Designing a nanobody against a Bacteroidota plasmid stabilization protein

A protein surface that mixes greasy side chains with acidic and polar ones poses a chemical problem: a binder must cover nonpolar groups without stripping water from charges it cannot pair. The site considered here, made of helices and strands, was such a surface. It belonged to a plasmid stabilization protein from an unclassified Bacteroidota organism, and the sequence may represent a single domain.

Target sequence: MELIVNGQFYRDISNYTNHHLLGEINKAMSVVENSQNINQIQYLKKLAQYKIHYRIQVANDYRIGIIIRGNTVWFARFGHRNIFYKKLFP

Starting nanobody: QVQLQESGGGLVQAGGSLRLSCTTSGLIQFGASMSWFRQAPGEEREFVGAIRWFSGRTDYADSVKGRFTISRDNAKNTFYLQMNSLKTEDTAVYYCAASKITSARSVEEIDYWGQGTQVTVSS

The two are predicted to dock like this:
């Protein structure tokens, strides 16, 4: 699948310096790029009430917000589960 | 911020080989692709090849396929352009580039540019 990485996604992760977390984010993004369709993406869940908005669970407590249209995946937001659904991603 | 620095340019005989390096800094590992472009005098910058950061898949302009190879060393934040069977037509300033798009092939799709390194191929 083709990836687009939004400027806000970069800003969301830019404050993190933990190598393990950054490594887990990179692994999740690699899985998406290597996937042929959404069914091959692990830890993926569609957001209720939304048609094209999903999240990927990373390192248990973190979420990547993505938008999927056809074979293209937009990486939109990143954050901790405690604020992700309320403040970051629909 | 993302910074790109090319090295390895120089003078080489036709039929020879040269390896360019691009060292990256900042959060480049979250960019979607890394690429090489080149610009001959009086010409526009043209796509040479790219590597997708996450999958490692490569893509090349037809004029360089089979002669040029892109690779990377994630531990050193460096990617390379191995140029073999060089021709005088390969003479140009070579730029490393980064994009947030995995399929970036045009100048307009590039987010970050290096300063460039000169490659001169003599007959």
């Amino acid at each position: 699948m083709e990836l687009i990485v939004n400027g806000q996604f970069y800003r969301d992760i830019s404050n993190y310096t933990n190598h393990h977390l950054l490594g887990e984010i990179n692994k999740a993004m690699s899985v998406v790029e290597n996937s042929q369709n959404i069914n091959q993406i692990q830890y993926l869940k569609k957001l209720a009430q939304y048609k094209i908005h999903y999240r990927i669970q990373v390192a248990n407590d973190y979420r990547i917000g993505i938008i999927i249209r056809g074979n293209t995946v937009w990486f939109a937001r990143f954050g901790h589960r405690n604020i992700f659904y309320k403040k970051l991603f629909p | 911020q993302v910074q790109l620095q090319e090295s390895g340019g120089g003078l080489v005989q036709a039929g020879g080989s040269l390896r360019l390096s691009c060292t990256t800094s900042g959060l480049i590992q979250f960019g979607a692709s890394m690429s090489w472009f080149r610009q001959a005098p009086g010409e526009e910058r043209e796509f040479v090849g790219a590597i997708r950061w996450f999958s490692g898949r490569t893509d090349y302009a037809d004029s360089v396929k089979g002669r040029f190879t892109i690779s990377r060393d994630n531990a050193k934040n460096t990617f390379y352009l191995q140029m073999n069977s060089l021709k005088t037509e390969d003479t140009a300033v070579y730029y490393c580039a980064a994009s947030k798009i995995t399929s970036a092939r045009s100048v307009e799709e590039i987010d970050y540019w290096g300063q460039g390194t000169q490659v001169t191929v003599s007959s």

Every structure and effect described here was computed from a prediction of the complex, and none was measured. Residues are numbered sequentially along each chain, without an antibody numbering scheme. All substitutions were in the nanobody's binding loops, CDR1 to CDR3, and each step was built on and compared with the current lead. That was initially the starting nanobody, which the prediction could not place reliably on the target.

Step 1. F30M+R52K+F54L replaced aromatic rings in CDR1 and CDR2 with aliphatic side chains and exchanged one positive group for another. None of the old residues had an assignable partner. The variant ranked lower, and its placement remained uncertain, so contacts offered no explanation.

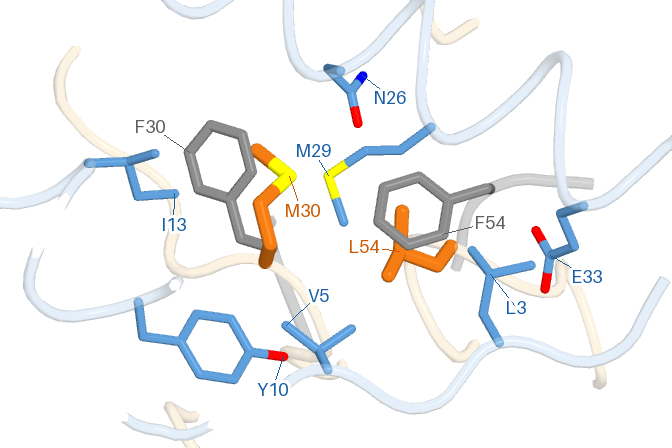
F30M and F54L with target L3, V5, Y10, I13, N26, M29 and E33, showing old side chains in gray, new ones in orange and target residues in blue. Each close-up shows one of several predicted models, with close polar atoms joined by dashes; the text follows the consensus of the predictions, so the two can differ.

Step 2. S55A removed a hydroxyl from a CDR2 residue with no established contacts. This was expected to reduce affinity. Serine can form hydrogen bonds that alanine cannot, but without a dependable complex no lost bond could be identified.

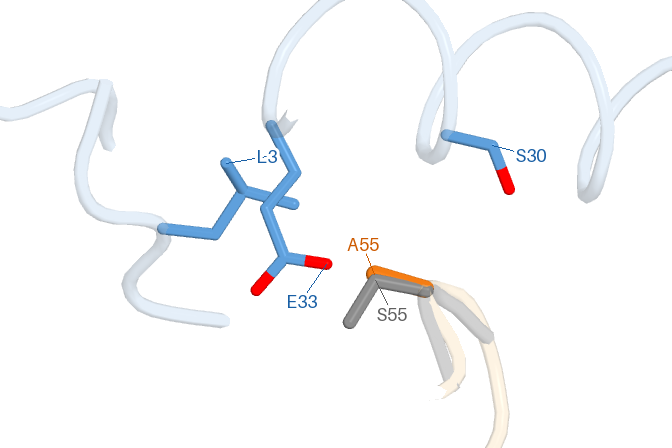
S55A near target L3, S30 and E33, with the old binder superimposed on the new pose.

Step 3. I101L moved the branch point of a CDR3 side chain whose partners were unknown. It came out behind in the prediction. The binding mode was still unresolved, leaving the cause open.

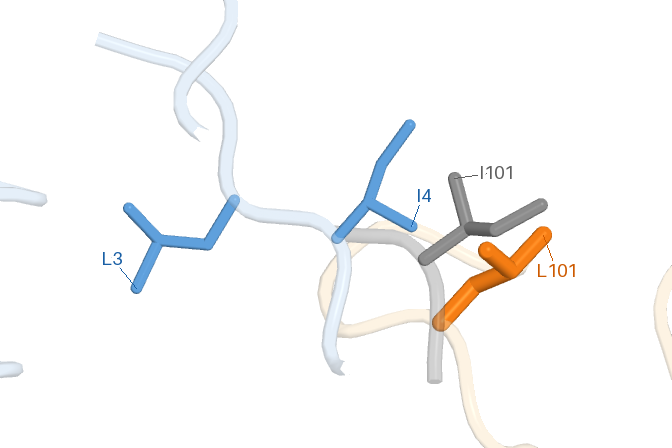
I101L beside target L3 and I4.

Step 4. L27V+W53R+S55R shortened a CDR1 side chain and added two positive charges to CDR2, all at positions without defined contacts. The combination ranked lower. Extra positive charge had not been enough to settle the nanobody on the target.

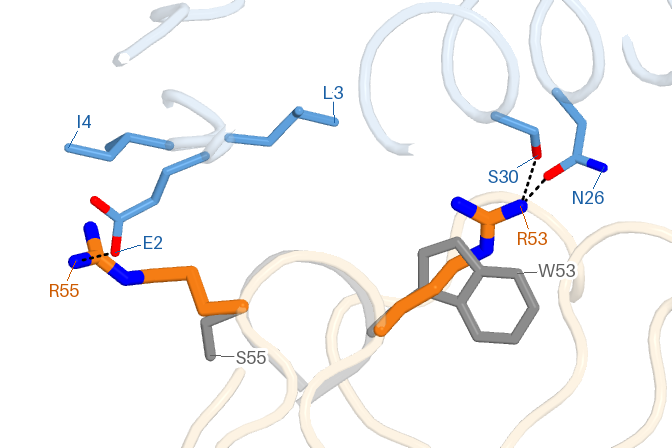
S55R and W53R near target E2, L3, I4, N26 and S30, with the old binder superimposed on the new pose.

Step 5. F30M+A32W+S103E removed one ring from CDR1, introduced a larger one nearby and put an acid in CDR3. Again, the old residues had no known partners. Predicted affinity fell, no credible complex emerged, and the starting nanobody remained the current lead.

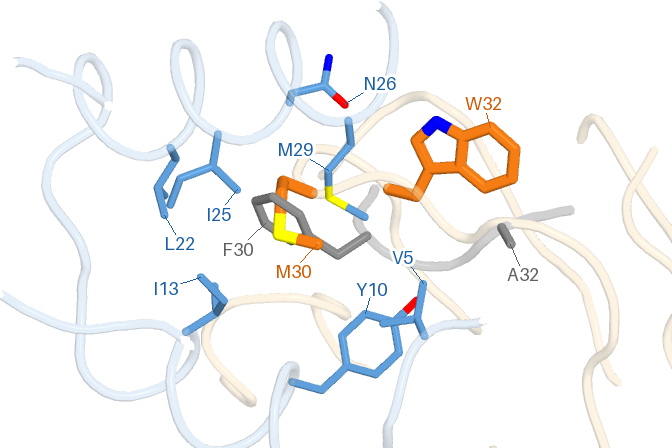
F30M and A32W with target V5, Y10, I13, L22, I25, N26 and M29.

Step 6. F54L+K100F+I101R exchanged a CDR2 ring for leucine and, in CDR3, introduced a ring while moving a positive charge one position along. The old residues had no assigned contacts. This variant came out ahead in the prediction and became the current lead, now with a defined interface. Binder L54 lay against target M29, and binder R101 against target I4. Binder F100 packed against target V5 and Y10 and formed a main-chain hydrogen bond with V5. A ring plausibly suited those neighbors better than a charged lysine, although no substitution could be credited alone. F54L had also been part of the lower-ranked step 1.

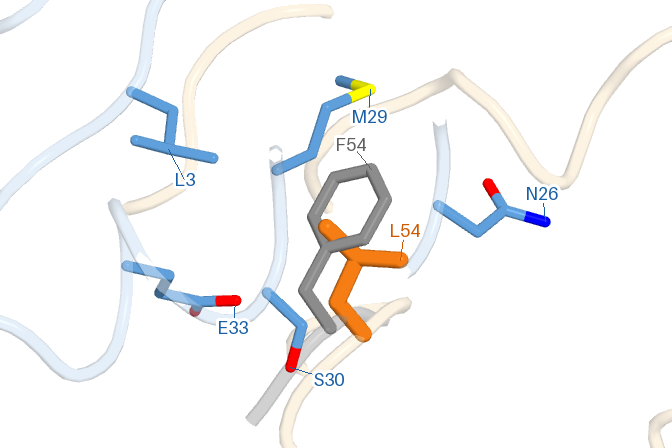
F54L among target L3, N26, M29, S30 and E33.

Step 7. F30L+R52K+R57L altered CDR1 and CDR2. Binder F30 had nestled among target I13, L22, I25, N26 and M29, binder R52 had formed salt bridges with target E2 and E33, and binder R57 had only grazed E33. The variant ranked far lower and could no longer be placed with confidence. Leucine may have underfilled the ring's space, or lysine may have spanned the acids less well than arginine's broad guanidinium group; the step could not separate these possibilities.

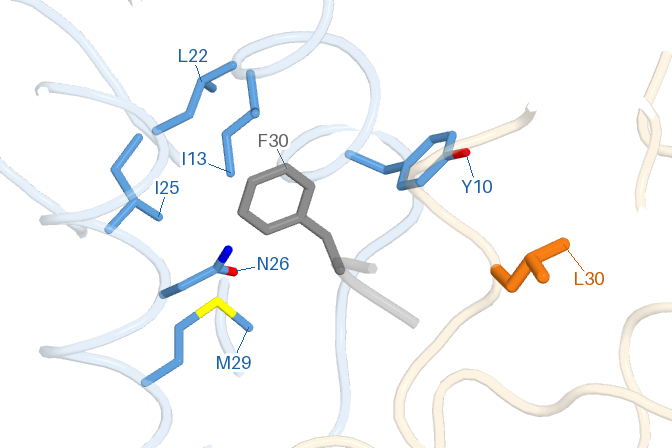
F30L with target Y10, I13, L22, I25, N26 and M29, the variant overlaid on the earlier design's pose.

Step 8. R52P+L54E+F100Y changed the arginine paired with target E2 and E33, the leucine on target M29 and the ring against target V5 and Y10. It was expected to reduce affinity sharply, and the defined pose disappeared. Each substitution carried a possible cost: proline removed a charge and restricted the backbone, glutamate brought an acid to a nonpolar contact, and tyrosine added a hydroxyl needing a partner.

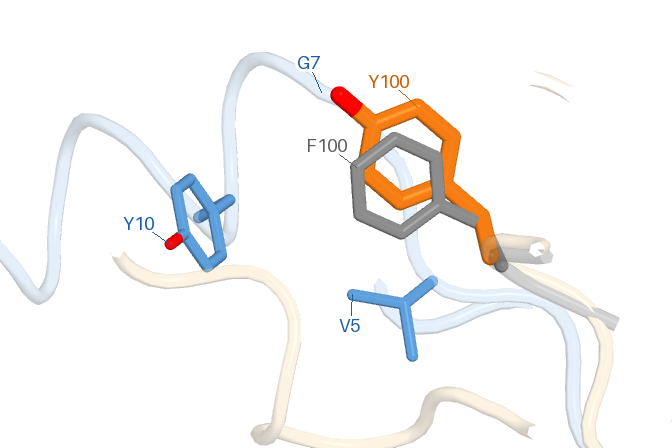
F100Y with target V5, G7 and Y10, the variant overlaid on the earlier design's pose.

Step 9. Q29G removed a CDR1 side chain that had only brushed target N26. The variant came out far behind in the prediction, with no reliable placement. So faint a contact did not explain the loss, though glycine may have made the loop more flexible.

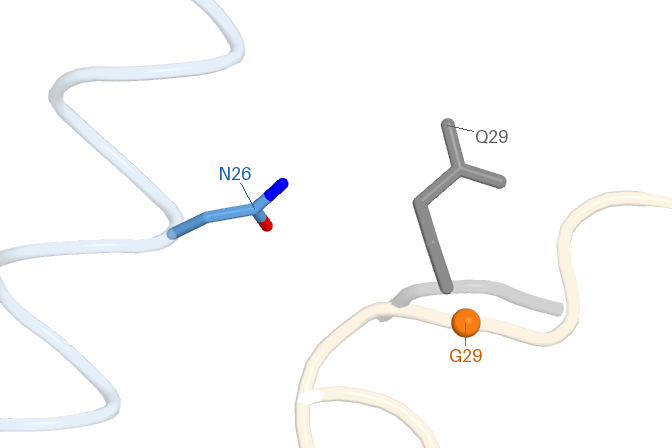
Q29G beside target N26.

Step 10. Q29G+G31L+E109D combined the same glycine with a leucine in CDR1 and a shorter acid in CDR3. Binder Q29 had grazed target N26, while binder G31 and E109 had no persistent partners. The combination ranked higher, and all three substitutions entered the current lead. Binder G29 still barely reached target N26, and neither L31 nor D109 engaged the target consistently, so contacts did not explain the gain. Moving the loop's glycine from position 31 to 29 may have favored a better shape. Whatever the cause, the effect of Q29G depended on its companions.

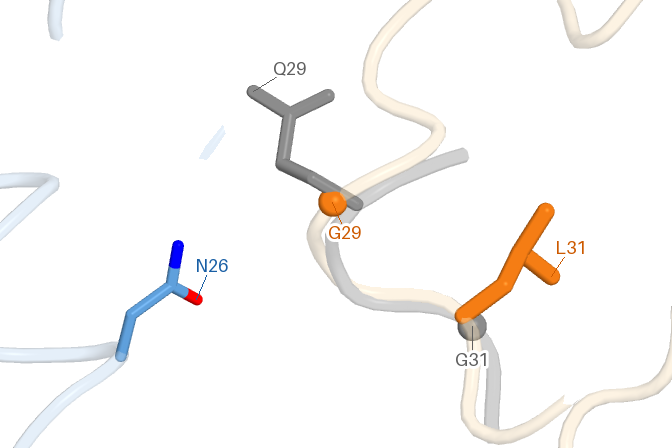
Q29G and G31L near target N26.

Step 11. A32L enlarged a CDR1 residue that had made no lasting contact with the target. It was expected to enhance affinity and was carried forward. Binder L32 packed against target L3, I4 and V5, and binder T102 gained contact with target E33. Meanwhile, binder F30 lost contact with target Y10 and N26, and binder S55 lost a hydrogen bond to target E33. Leucine probably filled space along the nonpolar strand that alanine could not reach, outweighing those losses.

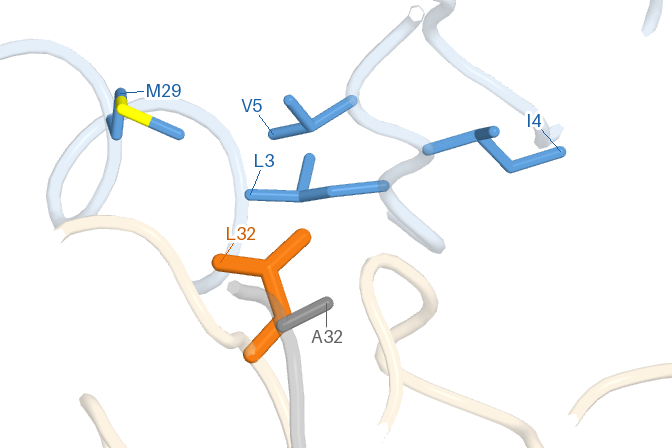
A32L with target L3, I4, V5 and M29.

Step 12. L54D+S55T+F100M changed the leucine resting on target M29 and S30, the serine skimming target E33 and N34, and the ring on target V5 and Y10. Predicted affinity dropped steeply, and the complex became ill-defined. As in step 8, an acid at binder position 54 had accompanied a change at 100. Either burying a charge or losing the flat ring could have been costly, and a role for threonine was not excluded.

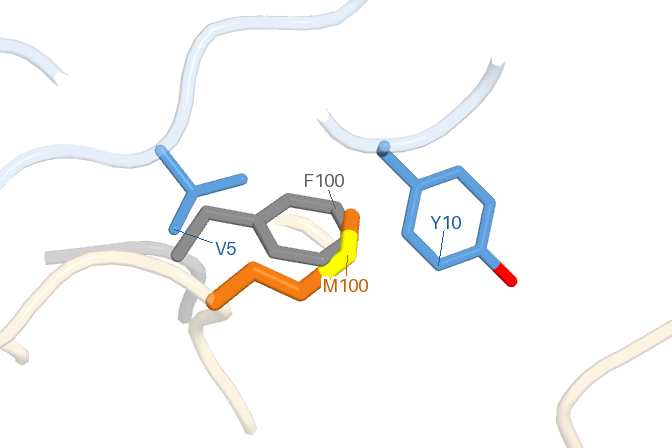
F100M with target V5 and Y10, the variant overlaid on the earlier design's pose.

Step 13. L54I substituted an isomer for the leucine on target M29 and S30. The variant ranked lower. Isoleucine kept both partners, and binder S55 regained its hydrogen bond to target E33, so the contacts did not account for the decline. Branching next to the backbone may have fitted this position less comfortably.

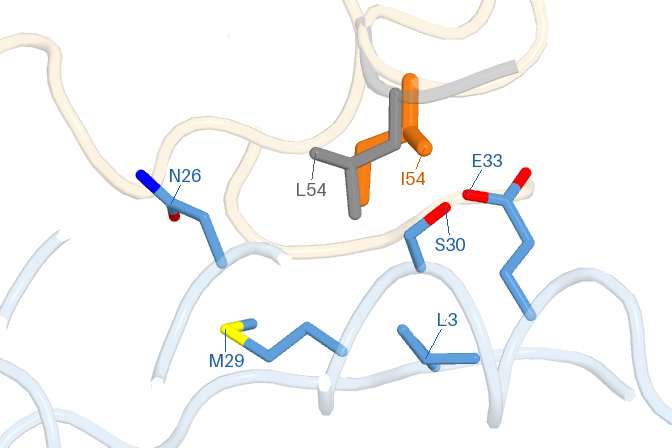
L54I among target L3, N26, M29, S30 and E33.

Step 14. L54M put an unbranched side chain in place of that same leucine on target M29 and S30. It came out about level in the prediction, and the current lead kept leucine. Methionine held both contacts and also reached target E33. Together with step 13, this suggested that the position accepted a medium nonpolar side chain, preferably without a branch close to the backbone.

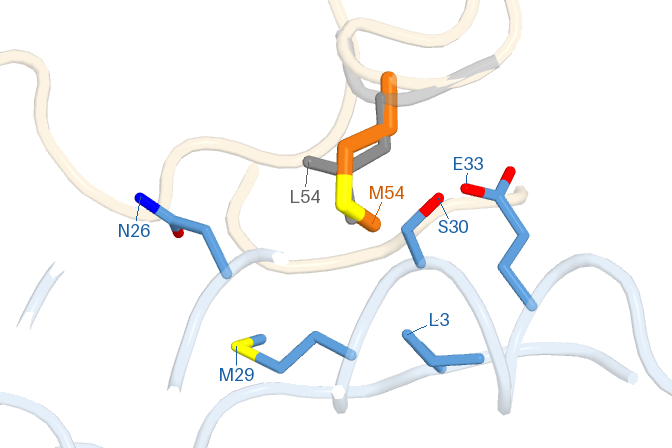
L54M among target L3, N26, M29, S30 and E33.

Step 15. R52A truncated the arginine that bridged target E2 and E33. A large reduction in affinity was expected. Alanine made only marginal contact with E33, and hydrogen bonds gained from binder S55 to target E33 and from the backbone of binder S103 to target E2 did not compensate. This single substitution gave the clearest evidence that the acids favored a positive partner here, consistent with steps 7 and 8 if lysine was an imperfect stand-in.

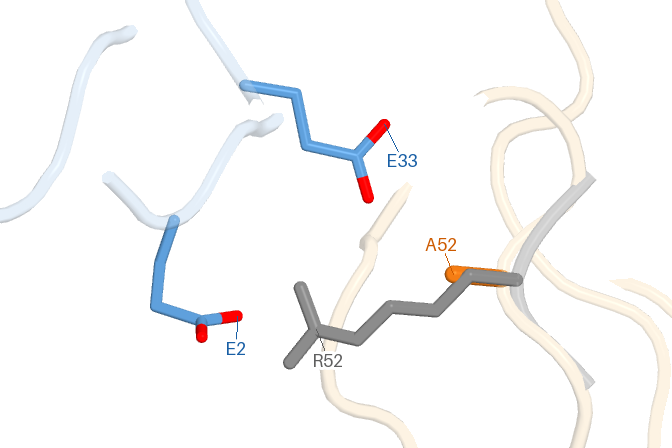
R52A with target E2 and E33.

Step 16. S55G+R101L+T102H altered CDR2 and CDR3. Binder S55 had lightly touched target E33 and N34, and binder R101 had rested on target I4. Binder T102 had hydrogen-bonded to target E2 and to the backbone of L3, including a bond between main chains, while packing against L3 and E33. The variant ranked much lower and had no trustworthy pose. Bulky histidine may have disrupted threonine's close fit to the strand, though the other substitutions could also have contributed.

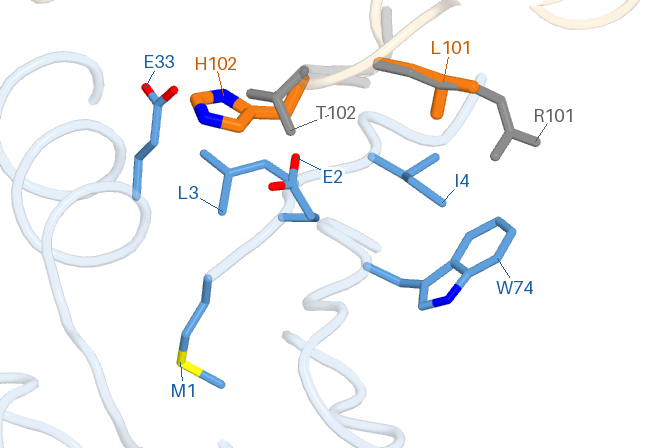
T102H and R101L with target M1, E2, L3, I4, E33 and W74, the variant overlaid on the earlier design's pose.

Step 17. L27F+S55R+R101Y put bulky side chains in all three loops. Binder L27 had packed against target Y10 and hydrogen-bonded to it through its own backbone, binder S55 had skimmed target E33 and N34, and binder R101 had lain on target I4. The combination came out well behind in the prediction, and its placement was uncertain. Crowding was a plausible cause, but could not be assigned to one position.

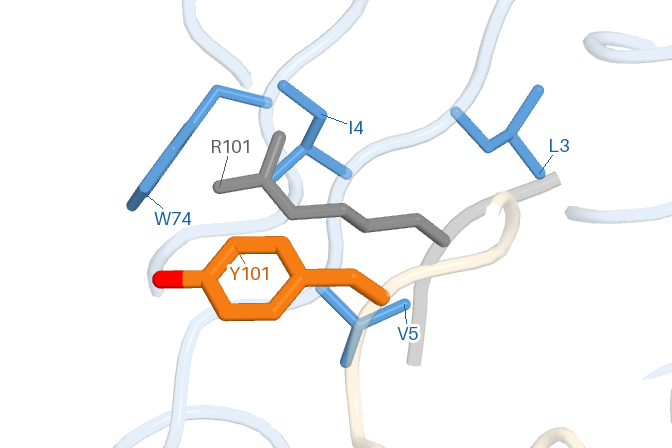
R101Y with target L3, I4, V5 and W74.

The best design overall was the one from step 11, carrying Q29G+G31L+A32L+F54L+K100F+I101R+E109D. It ranked far above the start, and its interface was predicted with confidence.

Final nanobody: QVQLQESGGGLVQAGGSLRLSCTTSGLIGFLLSMSWFRQAPGEEREFVGAIRWLSGRTDYADSVKGRFTISRDNAKNTFYLQMNSLKTEDTAVYYCAASFRTSARSVEDIDYWGQGTQVTVSS

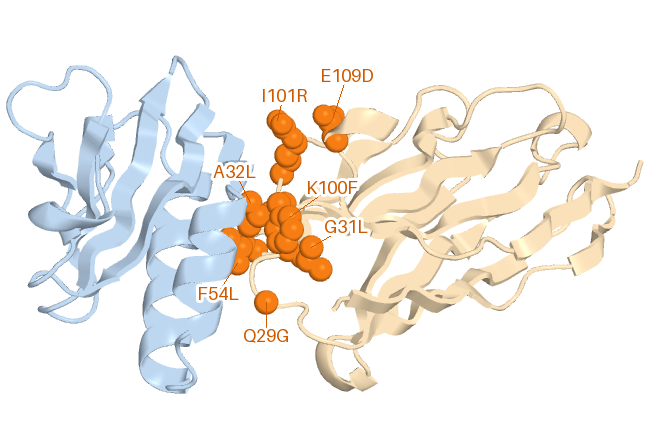
The whole final complex, with the target in pale blue, the binder in pale orange and side chains that differ from the start as orange spheres.

The predictions favored a binder that covered the target's nonpolar surface and paired the acids beside it. On the helices, this meant an aromatic ring at binder position 30 against target I13, L22, I25 and M29, leucine at 27 against target Y10, and leucine or methionine at 54 against target M29 and S30. Along the strand, it meant leucine at 32 over target L3, I4 and V5, with binder F100, R101 and T102 supplying packing and F100 and T102 adding main-chain hydrogen bonds. Arginine at binder position 52 answered target E2 and E33. The preferences at 32, 52 and 54 had support from single substitutions; the others rested on contacts and combined changes.

The predictions argued against removing the charge at 52, placing isoleucine at 54, or introducing glycine at 29 without its companion substitutions. Less directly, they disfavored acids at 54, replacing the rings at 30 and 100, and added bulk at 27, 55 or 102.